Q: The target is small ribosomal subunit protein bS6 from Phytoplasma.

Target sequence: MKEYELMYIIKPNISLEKAQEIVENLNKNFLKNKDINYFEEITSTPVELKELAYPIKKFKQGYYVQSTIKADNTFVEKFNQLMKITEEIIRFLIIKK

Starting minibinder: NPNEINPGELMDAVFETVYLLAPDLDFRAGGTLERDPDTGIQTFILEIWYADGDPNEIAKKLVFKAKTFTDLVAEMRKKIKELEAAQ

The two are predicted to dock like this:
């Protein structure tokens, strides 16, 4: 089991309530495990709309989410896959601690 | 640890680099920072997915690996300039 810091940014042209739903669904998918290798979401920061340091195309803002999670070594691929298929995510980063 | 780069700093540097060198590039980015607990050596792995006008939407991928943040930025600048020159 290793500890990871996650950061991702959700596009700003949705409501805060919808952004919170996306985070909840992502957290459920992060906790999904077919075997005994469960992991716990340790902490997530509140979803917060912030100014981007530089625009991404037309977006000048985004919903910032930062989480810390303890998971096995397969989590990086799982995180990347979920980020890639979730169209509302415009940026994502995972740091292995 | 004040010597560690945090997620926000890495993300800002990636977007700054792409914005300055290829502002019209439609991209997403994902990164991994790994630190060897025995040696303290860090490895930055950054992936950039971008569209080059392919109607199939299968994104092309650039992968960067470096041991320092400075080297990571240098590799990004080099490859993004190659993309710009090819267009």
């Amino acid at each position: 089991m290793k500890e990871y810091e996650l950061m991702y940014i959700i596009k700003p042209n949705i409501s805060l309530e919808k952004a919170q739903e996306i985070v909840e669904n992502l957290n459920k998918n992060f906790l999904k495990n077919k075997d005994i290798n469960y992991f716990e979401e340790i902490t997530s920061t509140p979803v917060e709309l912030k100014e981007l340091a530089y625009p991404i195309k037309k977006f000048k803002q985004g919903y910032y989410v930062q989480s810390t999670i303890k998971a096995d070594n397969t989590f990086v691929e799982k995180f990347n896959q979920l980020m890639k298929i979730t169209e509302e995510i415009i940026r994502f980063l995972i740091i292995k601690k | 640890n004040p010597n560690e780069i945090n997620p926000g700093e890495l993300m800002d540097a990636v977007f700054e680099t792409v914005y300055l060198l290829a502002p019209d590039l439609d991209f997403r980015a994902g990164g991994t920072l790994e630190r060897d607990p025995d040696t303290g050596i860090q490895t930055f792995i950054l992936e950039i997915w971008y569209a080059d006008g392919d109607p199939n939407e299968i994104a092309k991928k650039l992968v960067f690996k470096a041991k320092t943040f400075t080297d990571l930025v240098a590799e990004m600048r080099k490859k993004i300039k190659e993309l710009e020159a090819a267009q």

A: All structures and binding effects here are computed predictions, not measurements.

Q: Does Pro7Ala/Glu16Gln/Leu25Glu/Thr32Ile in the binder make the association less stable?

A: No, it is predicted to become more stable, and this variant becomes the template for further changes. Binder Ile32 rests against target Val76, which threonine only grazes, plausibly a better hydrophobic match. Binder Ala7 gives up proline's packing against target Met7 and Ile95, Gln16 keeps the hydrogen bond to target Tyr54, and position 25 stays out of contact. No single change can take the credit.

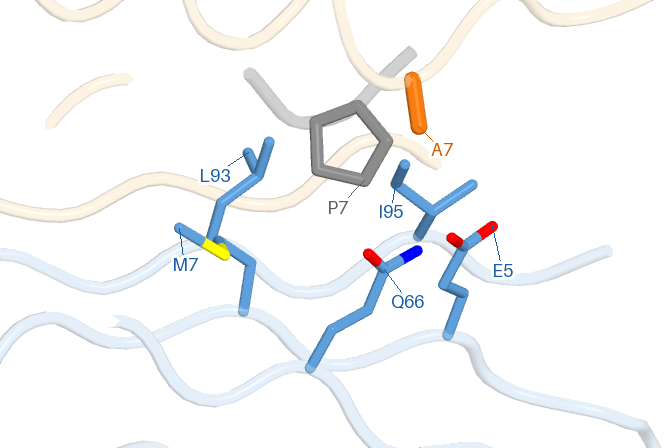
Pro7Ala near target Glu5, Met7 and Ile95, with the old side chain gray, the new one orange and target residues blue. These views use one predicted model apiece and draw its polar contacts as dashes; the text follows the consensus of the predictions, so the two can differ.

Q: I'm thinking about Ala29Met. Is it worth it?

A: Probably not; binding is predicted to fall. Binder Ala29 lies against target Arg91 and pairs its backbone with target Phe92. Methionine may be too long for that spot, though the variant cannot be placed reliably.

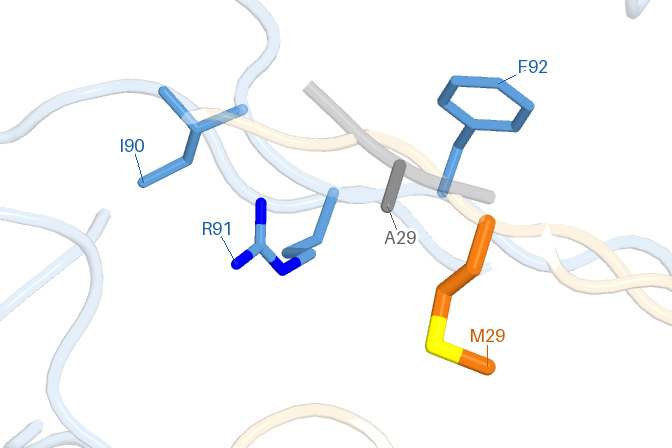
Ala29Met overlaid on the template's pose, beside target Ile90, Arg91 and Phe92.

Q: Does Met11Ile/Tyr19Trp/Glu34Asp/Pro55Asp cost us anything in binding?

A: No cost; predicted binding holds, and the template stays. Binder Ile11 touches target Leu93 as well as Met7, Trp19 adds a hydrogen bond to the backbone of target Pro55, and Asp34 forms a salt bridge with target Lys96. The binder's own position 55 makes no lasting contact either way. The added contacts bring no net gain.

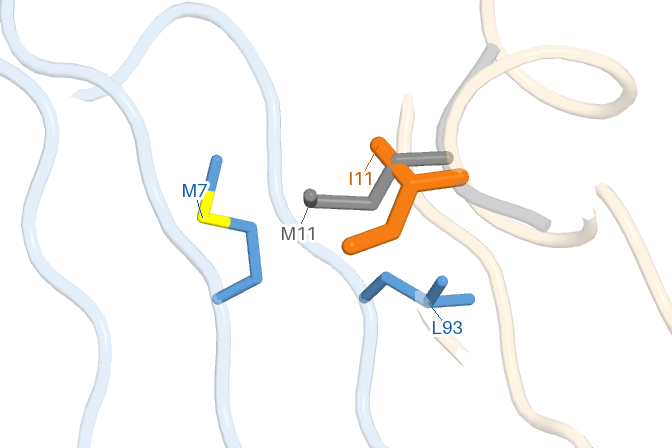
Met11Ile with target Met7 and Leu93.

Q: Evaluate the effect of Asp26Ala/Phe27Tyr/Arg28Lys/Gly30Pro on affinity.

A: Predicted affinity decreases, and the pose is uncertain. In the template, binder Asp26 forms a salt bridge with target Lys57, Phe27 contacts target Arg91, and Arg28 hydrogen-bonds to the backbone of target Met83 and Ile89. Alanine removes a charge, lysine offers fewer hydrogen bonds, and proline suits strands poorly, so several causes are possible.

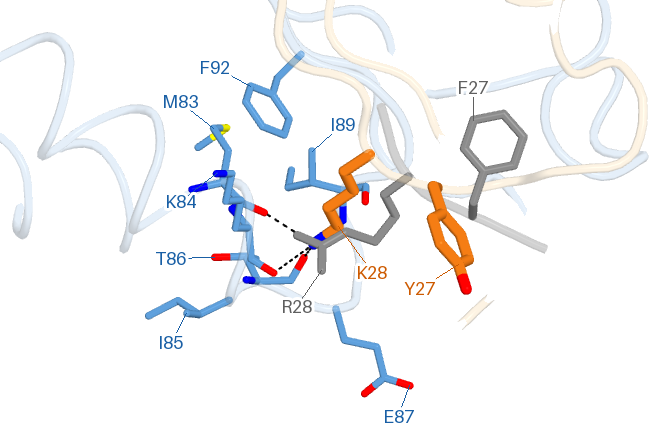
Arg28Lys and Phe27Tyr with target Met83, Lys84, Ile89 and Phe92.

Q: Does the binder bind better with Gly31Lys?

A: No, it is predicted to bind far worse. Binder Gly31 shares a backbone hydrogen bond with target Ile94. No dependable pose emerges, but a side chain here might wedge the paired strands apart.

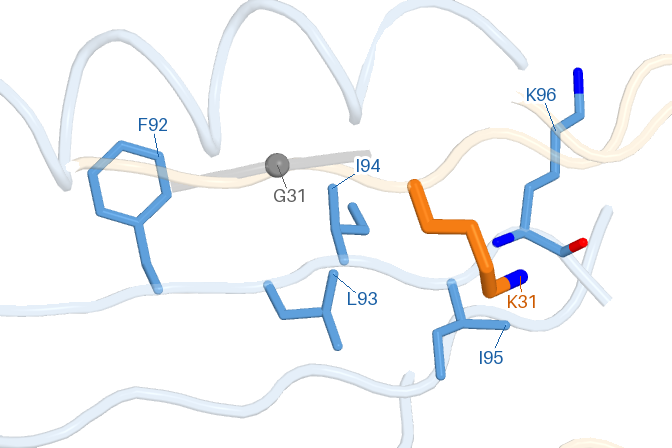
Gly31Lys superimposed on the template's pose, near target Phe92, Leu93 and Ile94.

Q: Does Ala7Leu/Met11Ile/Arg28Trp/Leu33Gln make the association less stable?

A: Yes, much less stable in the prediction, with no clear placement. Tryptophan cannot reproduce binder Arg28's hydrogen bonds, and glutamine puts a polar group where binder Leu33 meets target Ile95. Either could matter, as could extra bulk at binder position 7. Met11Ile is less suspect, since it also appears in a neutral variant.

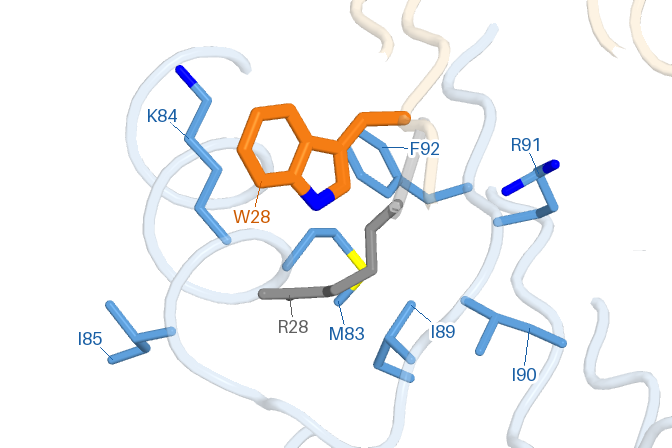
Arg28Trp set onto the template's pose, with target Met83, Lys84 and Ile89.

Q: Is Met11Val/Asp12Glu/Ile32Lys/Leu33Lys worth making?

A: Probably not; a steep fall in binding is predicted. In the template, these binder positions touch target Met7, Tyr54, Val76 and Ile95, respectively. The new contacts are unresolved, but lysines facing hydrophobic residues are a plausible liability.

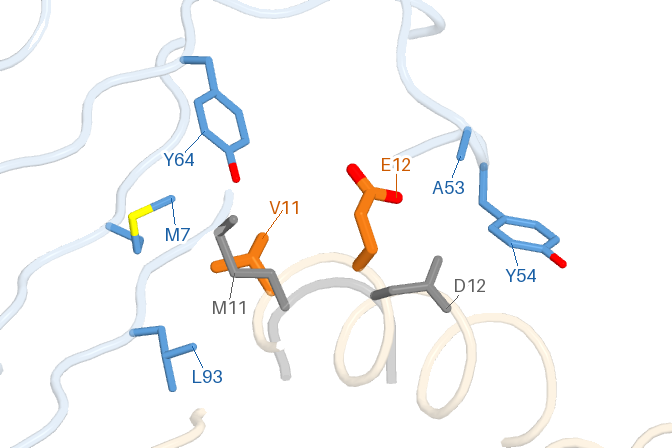
Met11Val and Asp12Glu with target Met7, Tyr54 and Leu93.

Q: Does Gly31Phe cost us any binding?

A: Yes, a large loss is predicted, without a trustworthy pose. A hydrophobic ring fares like lysine opposite target Ile94, which suggests that the trouble is space more than charge.

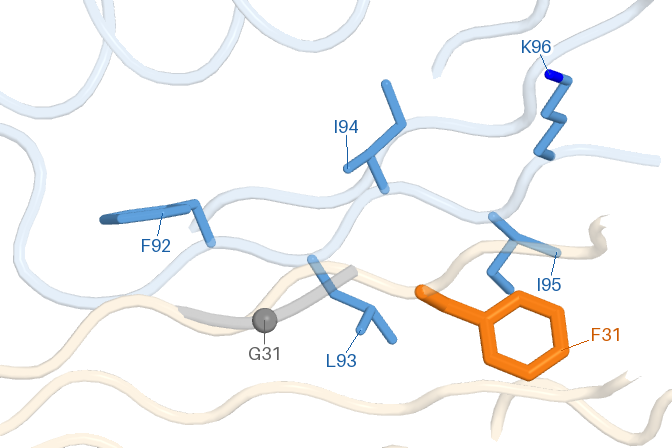
Gly31Phe overlaid on the template's pose, beside target Phe92, Leu93 and Ile94.

Q: How does Ile32Ser affect affinity?

A: Computed affinity decreases. The variant's placement is unsure, but small, polar serine probably cannot replace isoleucine's hydrophobic contact with target Val76.

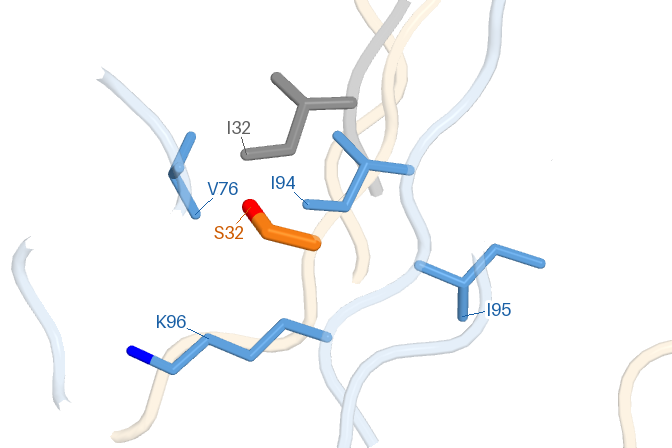
Ile32Ser placed on the template's pose, near target Val76 and Ile94.

Q: Is binding better with Gly30Asn?

A: No, it is expected to be far worse. Binder Gly30 only brushes target Phe92, but it lies between residues that pair with the target's backbone. Asparagine may crowd that pairing, though there is no reliable pose to show it.

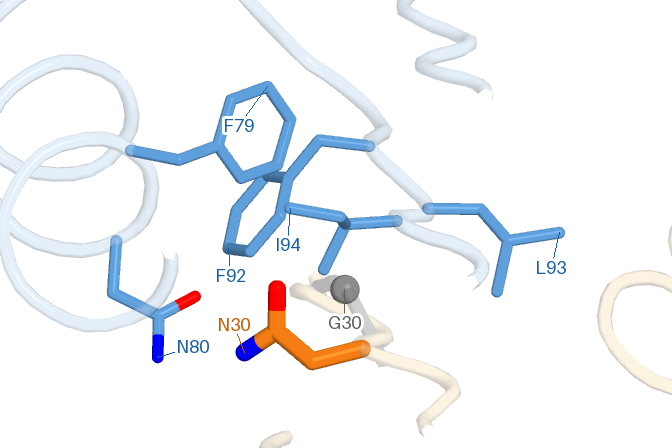
Gly30Asn superimposed on the template's pose, with target Phe79, Asn80 and Phe92.

Q: Does Asp12Arg/Arg28Trp/Gly30Val/Ile32Phe destabilize the association?

A: Yes, modelled stability drops sharply, and the arrangement is uncertain. The variant reverses a charge beside target Tyr54, removes binder Arg28's hydrogen-bonding group, and adds bulk near target Phe92 and Val76. These effects cannot be separated, although Gly30Asn already marks binder position 30 as sensitive.

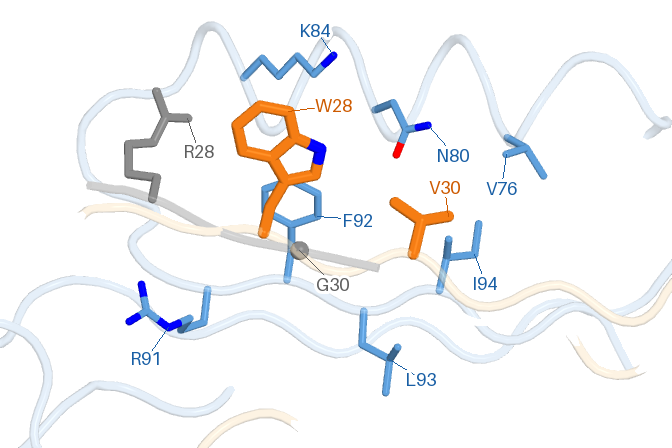
Arg28Trp and Gly30Val set onto the template's pose, near target Asn80, Lys84 and Phe92.

Q: What about Gly31Asp? Is it worth it?

A: Probably not; binding is predicted to fall heavily, again with no settled pose. Positive, aromatic and negative replacements all do badly, so the backbone pairing with target Ile94 seems to need glycine's small size.

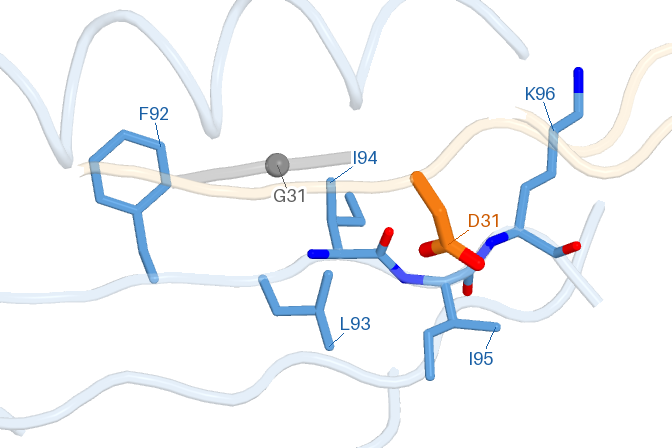
Gly31Asp overlaid on the template's pose, with target Phe92, Ile94 and Lys96.

Q: Does Leu10Gln/Phe27Met/Arg28Met/Glu34Leu cost us anything?

A: Yes, predicted binding weakens. In the template, binder Leu10 sits against target Leu93 and Ile95, Phe27 against target Arg91, and Glu34 just reaches target Lys96. Making position 10 polar or losing binder Arg28's hydrogen bonds could be responsible, but the pose is too doubtful to tell.

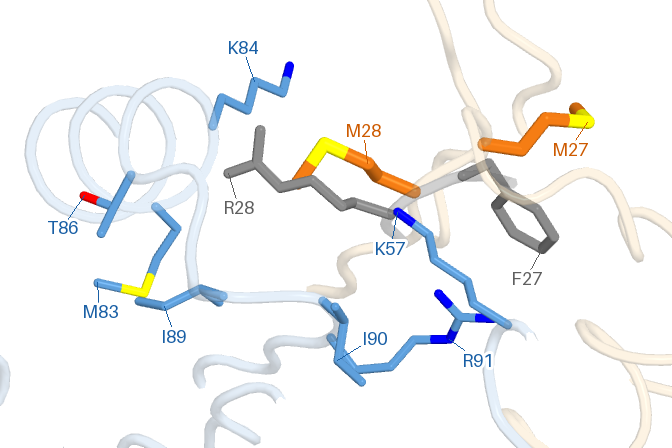
Arg28Met and Phe27Met with target Met83, Lys84, Ile89 and Arg91.

Q: Evaluate the effect of Tyr50Arg on affinity.

A: Predicted affinity increases, and this becomes the template. Neither residue, on the binder's second strand, keeps contact with the target, so the effect looks indirect. The pose shifts: binder Met11, Arg28 and Ile32 gain contacts with target Arg91, Glu87 and Asn80, respectively. Meanwhile binder Leu10 leaves target Ile95, and Gln16 loses its hydrogen bond to target Tyr54.

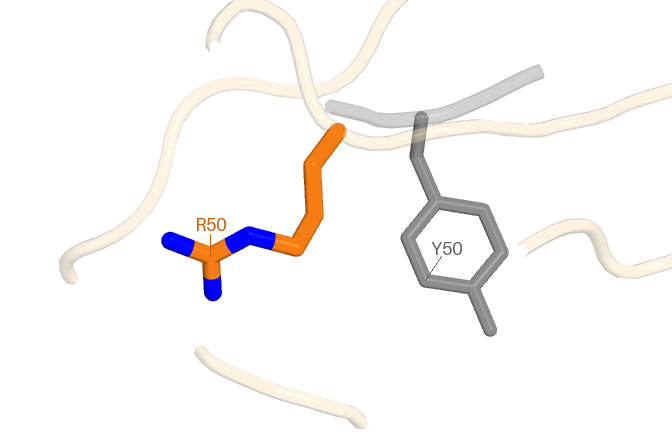
Tyr50Arg with the old binder overlaid on the new pose and no target residue near enough to draw.

Q: Does the binder bind better with Leu46Thr?

A: No, worse, by prediction. Binder Leu46, also on the second strand, grazes target Leu93, and threonine loses that touch. Other contacts appear, including binder Tyr19 with target Ile56, so the contacts do not readily explain the decline.

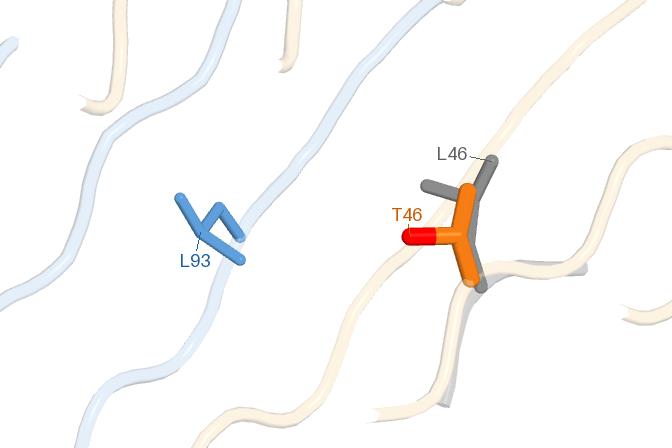
Leu46Thr with target Leu93.

Q: Does Leu10Phe make the association less stable?

A: No, computed stability is about the same, and the template keeps leucine. Either side chain reaches from the binder's first helix to target Leu93, suggesting room for different hydrophobic shapes. Elsewhere, some contacts form and others lapse.

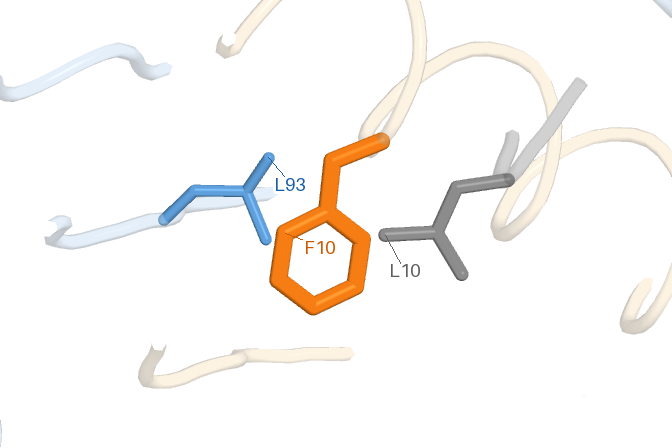
Leu10Phe beside target Leu93, with the old binder overlaid on the new pose.

Q: Is Phe27Met worth it on its own?

A: Probably, yes. A large gain in binding is predicted, and the change is kept. Binder position 27 retains its backbone hydrogen bond to target Arg91. Binder Met11 and Val18 gain contacts with target Phe92 and Arg91, respectively, and Gln16 recovers its hydrogen bond to target Tyr54. Flexible methionine may let the helix settle closer. The earlier loss in a variant containing Phe27Met probably reflects its companion changes or the different template.

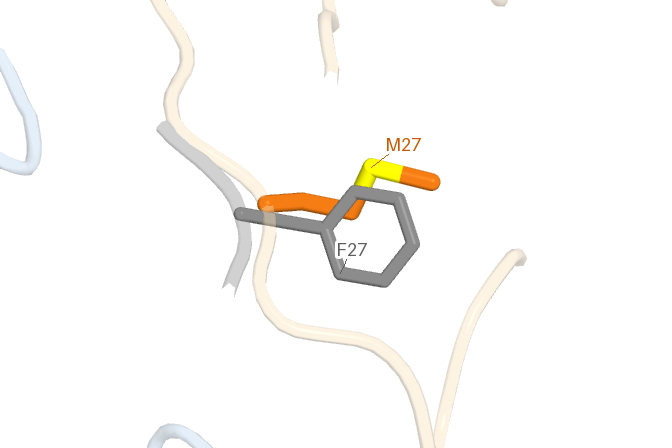
Phe27Met, with no target residue close enough to show.

Q: Which design is best overall?

A: It carries Pro7Ala/Glu16Gln/Leu25Glu/Phe27Met/Thr32Ile/Tyr50Arg and is predicted to bind far better than the start, with a confidently modelled interface.

Its sequence is: NPNEINAGELMDAVFQTVYLLAPDEDMRAGGILERDPDTGIQTFILEIWRADGDPNEIAKKLVFKAKTFTDLVAEMRKKIKELEAAQ

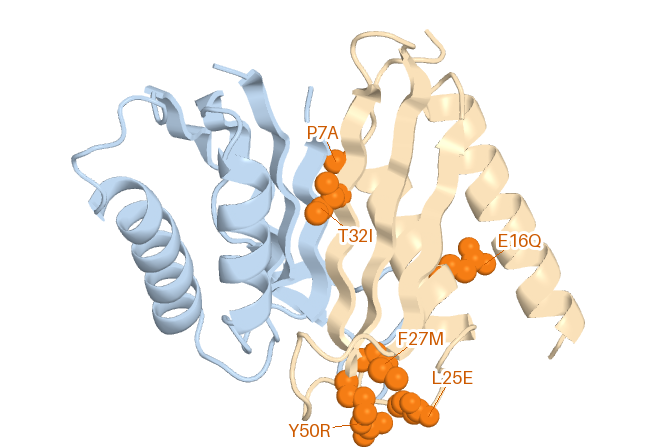
The final complex, with the target pale blue, the binder pale orange and side chains that differ from the start as orange spheres.

Q: What does this target want from a binder?

A: The predictions favor a strand whose Ala29, Gly31 and Leu33 pair with the target's backbone between Ile90 and Lys96. Along it, they favor alanine at 29, glycine at 30 and 31, and hydrophobic side chains at 32 and probably 33, facing target Val76 and Ile95. Binder Arg28 hydrogen-bonds to the backbone of target Met83, Lys84, Thr86 and Ile89 and looks worth keeping, although it is never changed alone.

On the binder's helix, hydrophobic Leu10, Met11 and Phe15 cover target Met7, Ile9 and Leu93, while Gln16 and Tyr19 meet target Tyr54. Binder Met27 and Arg50 appear to help indirectly, and leucine is preferred to threonine at 46. Above all, the predictions argue against added bulk at binder positions 29 to 31 and against polar replacements on the strand's hydrophobic stretch.